Q: The target is a DUF551 domain-containing protein from Eubacterium: MPVQIDMKMPESCEACPFPSYGSHGIFCAAMKRYADIPEDEIWERRADDCPLVETEDRNWHVMADGDLPQKEDQYLVTISANGFVEVLKGFWKHGRMDFINEDGCYFDDLNLVATAWMKWPEPWEGAEK

The starting design is a 63-residue minibinder: VEFEKFFEFLSKAGQDYIEYKQTGDERLLAGYSPAERREAEREARIYFRGSIRYESRELKRAQ

Structure prediction before any mutation:
Amino acid sequence: MPVQIDMKMPESCEACPFPSYGSHGIFCAAMKRYADIPEDEIWERRADDCPLVETEDRNWHVMADGDLPQKEDQYLVTISANGFVEVLKGFWKHGRMDFINEDGCYFDDLNLVATAWMKWPEPWEGAEK
Amino acid sequence: VEFEKFFEFLSKAGQDYIEYKQTGDERLLAGYSPAERREAEREARIYFRGSIRYESRELKRAQ
Repeated sequence: MPVQIDMKMPESCEACPFPSYGSHGIFCAAMKRYADIPEDEIWERRADDCPLVETEDRNWHVMADGDLPQKEDQYLVTISANGFVEVLKGFWKHGRMDFINEDGCYFDDLNLVATAWMKWPEPWEGAEK
Repeated sequence: VEFEKFFEFLSKAGQDYIEYKQTGDERLLAGYSPAERREAEREARIYFRGSIRYESRELKRAQ
């Protein structure tokens, strides 16, 4: 079973925590063998046989960080209210810098605190065929 | 208002969970197993989502 680690994809083997120098080049602990990369290229890229796969980003944009929607559009929104944390759909409006629900009510008027948002997911591509 | 009847249809555990979230009183959950707490939370979340929709509809009716 693959495991998932909370880290950014390294831009190169030098930036990665798994490789180390060994007697025959660059040993990668993630592969448990020497990586297919010359020592003089570890600053520029990951090895050709690098096993790391970036998982598709469930990119919650944290609103407290100033990361607000750029387009007036539909989003998935994490809200906090009355001790509950929930995901609702919301349409971003620039005018109040807030989301509206299906009925056109602003989250602020419903006492909902929007904490994070993400893009509305695309339909599954397999449904086309 | 018909929405208040939905609270009465929740299990006792679901009602206790809602009160726990409103008050922070963990003693309301003391008699429930982890599985019972998870189900109570599920009921409470369904009720919470319904209450948001009810409140938004009432706001639109007012204006």

How does it sit?

A: Mainly through its third helix, against target positions 79 to 112; all lower numbers here belong to the binder. F48 lies across target I79, A81, F84 and E86, while I52 meets L112 and L59 meets C105, D109 and L110. S56 hydrogen-bonds to target N101 and D103. Salt bridges join R45 and R49 to target E86, R53 to E102, and R57 to D103. These structures and every outcome are computed, with no experiment to confirm them.

Q: With that design as the incumbent, what does F48Y+K60Q do?

A: Predicted affinity decreases. Tyrosine adds a hydroxyl beside nonpolar target I79 and A81, and glutamine removes a positive charge near D103. Either could hurt, but the mutant has no reliable pose to inspect.

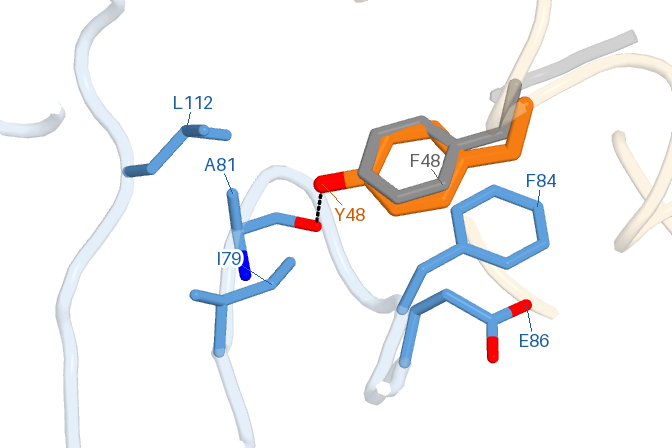
F48Y near target I79, A81, F84 and E86, with the old side chain gray, the new orange and target residues blue. Here and below, any dashes link polar atoms that lie close in one sampled model; a bond that most other predictions lack is treated as absent in the text.

Q: What about Y17W+A44F+S56R?

A: It is far less likely to bind, by the model, and its placement is uncertain. Y17 grazes target F84, A44 rests against it, and S56 fits beside N101 and D103. All three grow, so crowding is plausible.

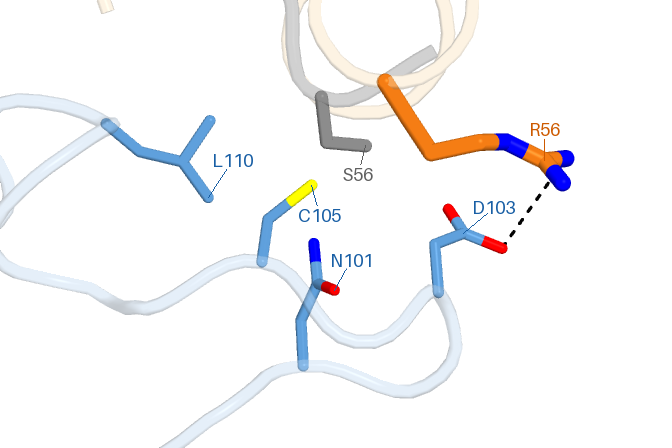
S56R beside target N101, D103, C105 and L110.

Q: And F48R+R49E+R53A+R57E?

A: This comes out far behind in the prediction. No dependable complex emerges, but the central aromatic ring is gone, along with the arginines' three salt bridges. Target E86 and D103 would probably repel the new glutamates.

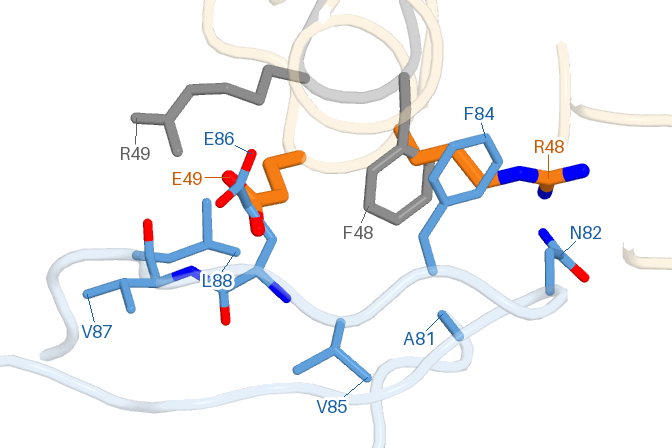
F48R+R49E laid onto the earlier pose, near target A81, F84, E86 and L88.

Q: How does K21M+E55F+S56K fare?

A: Predicted affinity decreases sharply. In the incumbent, K21 on the first helix hydrogen-bonds to the backbone of target G83, and E55 touches L110. Methionine cannot keep that bond, and lysine may be too long for serine's niche, though the new contacts are unresolved.

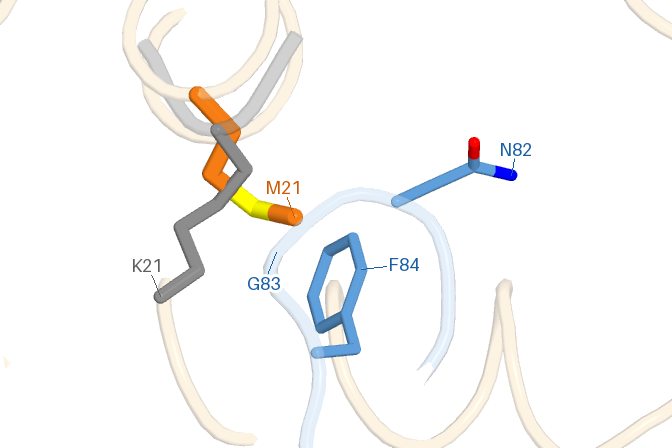
K21M laid onto the earlier pose, near target N82, G83 and F84.

Q: What follows from R45F+I52S+R57K?

A: It is expected to reduce affinity greatly. Serine offers target L112 much less hydrophobic surface than isoleucine, phenylalanine cannot form a salt bridge to E86, and lysine keeps the charge facing D103 but changes its geometry. Without a trustworthy structure, each remains a suspect.

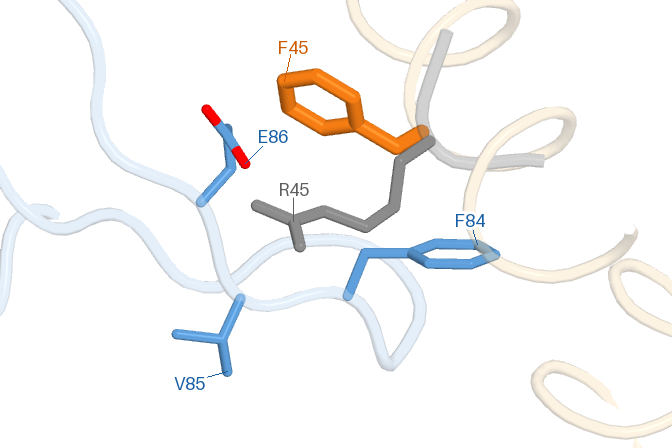
R45F beside target F84, V85 and E86.

Q: And R45N+R53Y+S56L+R57N?

A: By the model, this mutant is much less likely to bind. It gives up charges facing target E86, E102 and D103, plus the hydroxyl that bonds to N101. Where the replacements settle is unclear.

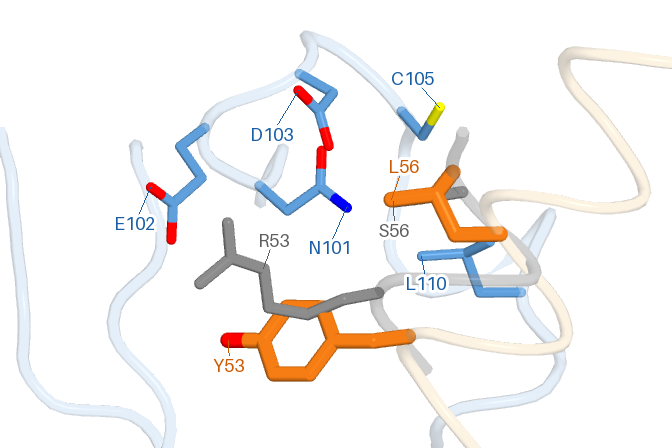
S56L+R53Y near target N101, E102, D103 and C105.

Q: What does R49S+R53Y+L59Y+K60E do?

A: Predicted affinity drops steeply, with no clear binding arrangement. The mutations remove salt bridges to target E86 and E102, put a negative charge near D103, and bring a bulkier ring toward C105 and L110. Both charge and fit may suffer.

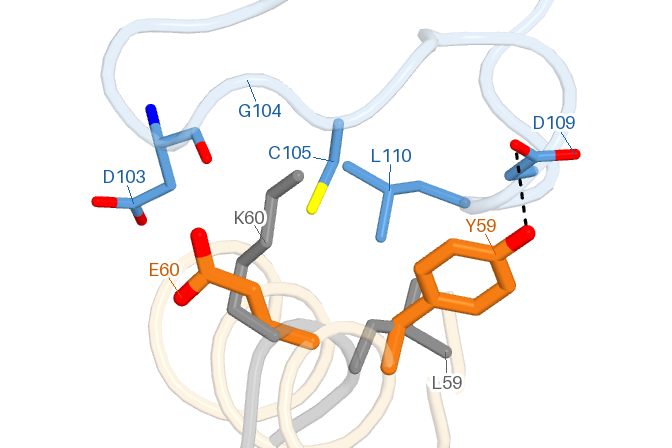
L59Y+K60E near target D103, C105, D109 and L110.

Q: How about K21H+S56Y?

A: It falls far behind in the prediction and cannot be placed reliably. Histidine may not reach target G83, and tyrosine may not fit beside N101. Every mutant enlarging S56 fares badly, suggesting limited room, although each carries other mutations.

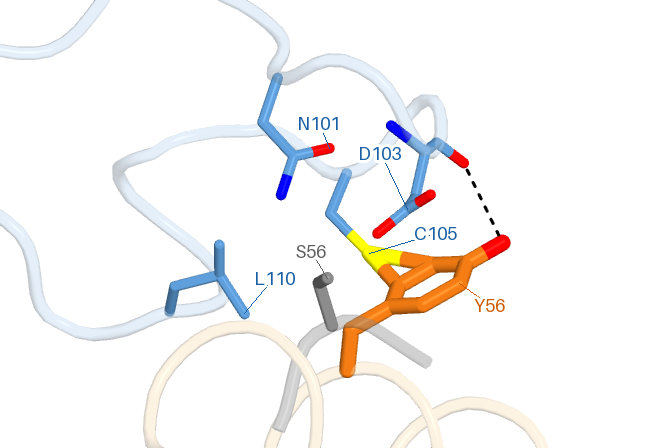
S56Y beside target N101, D103, C105 and L110.

Q: And F48M+E55S+L59R?

A: This is expected to reduce affinity. A flexible chain replaces the flat ring against target F84, serine offers L110 less surface, and arginine brings charge to leucine's spot by C105. Poorer packing is only an inference, since the pose is uncertain.

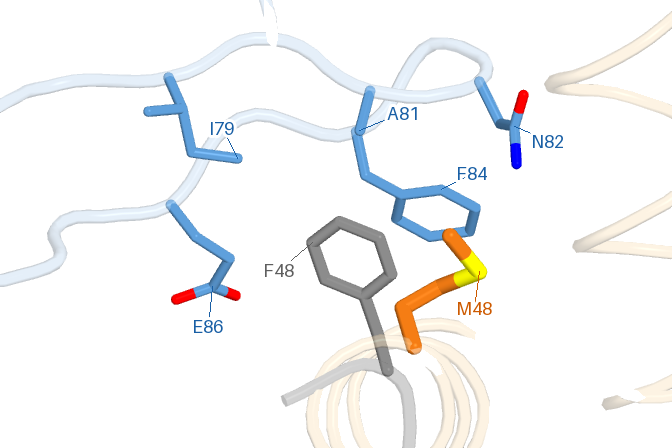
F48M near target I79, A81, F84 and E86.

Q: What happens with R45P+R49D+I52F+R57V?

A: Predicted affinity decreases greatly. The model offers no firm contacts, but proline can disrupt the third helix, aspartate faces acidic target E86, phenylalanine may crowd L112, and valine forfeits the bridge to D103.

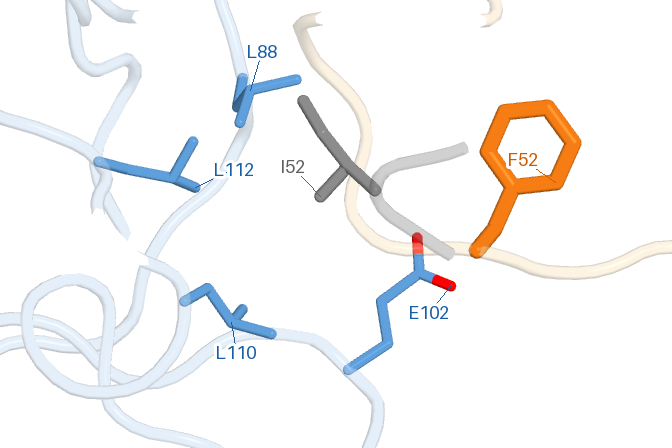
I52F laid onto the earlier pose, near target L88, E102, L110 and L112.

Q: And F48Y+R49F?

A: It is less likely to bind, by the model, with no settled pose. Position 49 loses its charge beside target E86, and a hydroxyl again approaches I79 and A81. Both F48Y mutants trail, hinting that this patch prefers phenylalanine.

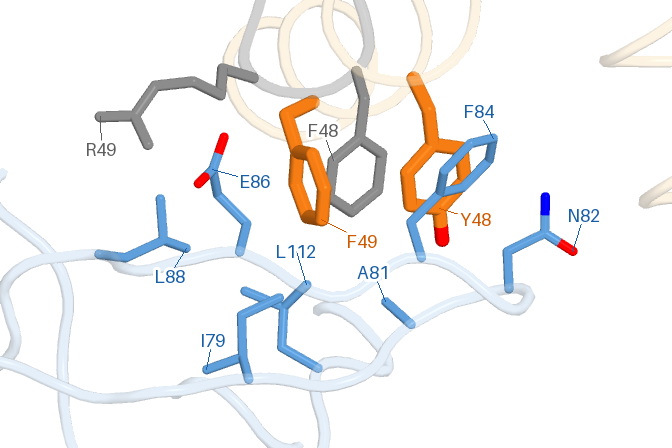
F48Y+R49F near target I79, F84, E86 and L88.

Q: What about K21A+E55N+K60R?

A: Predicted affinity is about unchanged, so the starting design remains the incumbent. A21 loses the hydrogen bond to target G83 but still touches G83 and F84. N55 only brushes L110, and S56 stops packing against D103. R60 loses contact with target G104 and gains a hydrogen bond to the backbone of D103. These changes may cancel, or each may matter little.

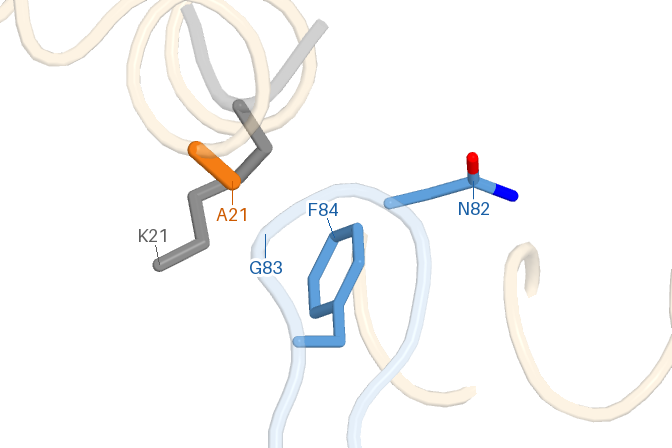
K21A beside target N82, G83 and F84.

Q: How does E4K+R45V+R49M+K60R fare?

A: It comes out ahead in the prediction and becomes the incumbent. Both salt bridges to target E86 disappear, yet V45 lies against F84 and E86, and M49 reaches both E86 and L88. Nonpolar packing apparently can replace charge pairing along this strand. R60 again bonds to the backbone of target D103, while loop position 4 has no lasting contact before or after. No single mutation can take the credit.

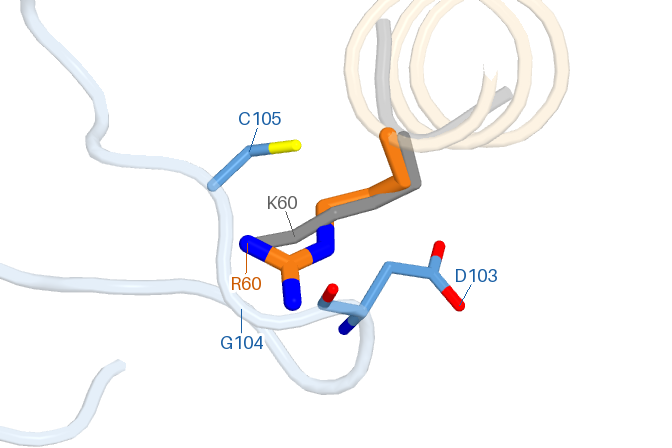
K60R beside target D103, G104 and C105.

Q: On that background, what does F9Y+I46A do?

A: Predicted affinity increases, and both mutations carry forward. Neither position 9, in a loop, nor 46, on the third helix, consistently touches the target in either form, so the contacts do not explain the gain.

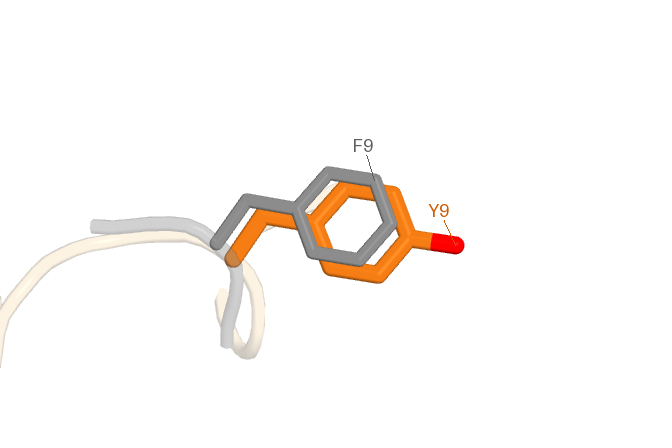
F9Y, with no target residue close enough to draw.

Q: And V1Y+Q22N+E55M?

A: It comes out about level in the prediction, and the incumbent stays. V1 uses its backbone to hydrogen-bond with target N82 and L110, and also touches L112; Y1 holds no steady contact. Packing of F3 and F48 against target N82, and of R60 against D103, also goes. Position 22 stays marginal, and M55 merely skims L110. The even result suggests that the binder's N-terminal contacts contribute little.

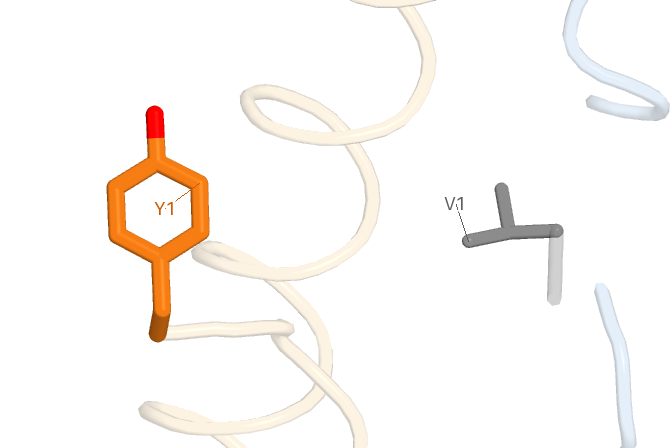
V1Y with the old binder laid onto the new pose and no target residue close enough to draw.

Q: What about K12R+Y17F+E55N?

A: This is expected to enhance affinity, and it becomes the incumbent. Positions 12 and 17 on the first helix have no stable target contact before or after. N55 largely withdraws from target L110, and R60 stops packing against D103. Removing a negative charge near an acidic surface might help, but the contacts show no clear cause, and E55N also appears in a mutant that comes out level.

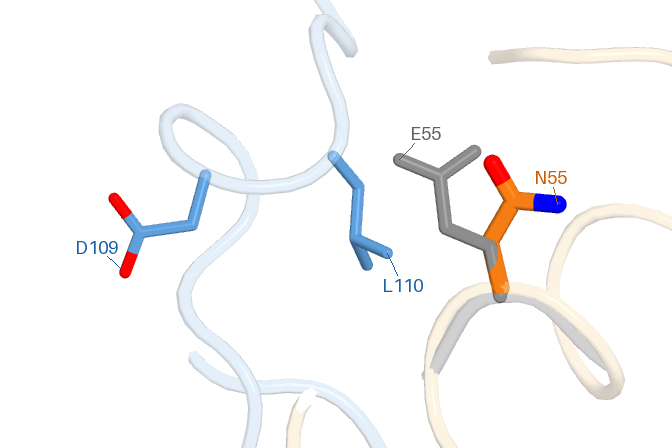
E55N near target D109 and L110.

Q: Which design leads overall?

A: That one, far ahead of the start in the prediction and with a confidently modelled interface. It carries E4K+F9Y+K12R+Y17F+R45V+I46A+R49M+E55N+K60R: VEFKKFFEYLSRAGQDFIEYKQTGDERLLAGYSPAERREAEREAVAYFMGSIRYNSRELRRAQ

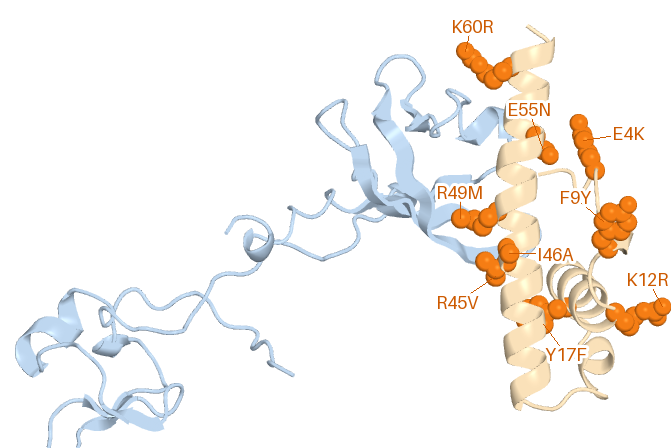
The final complex, with the target pale blue, the binder pale orange and side chains that differ from the start as orange spheres.

Q: So what does this target want from a binder?

A: The predictions favor a helix with a hydrophobic face: phenylalanine at 48 against target I79, A81 and F84, isoleucine at 52 against L112, and leucine at 59 against C105 and L110. Valine at 45 and methionine at 49 extend that face over target F84 and L88 without salt bridges to E86.

At the target's acidic loop, they favor a small hydrogen-bonding serine at 56, next to N101, with arginines nearby. R53 pairs with target D103 in the final design. R57 is no longer among the contacts, though every mutant replacing it falls far behind.

The predictions disfavor mutants that enlarge 56, replace F48, put proline in the helix, or point acidic side chains at target E86 and D103. Since the mutations always come in groups, each preference is an inference.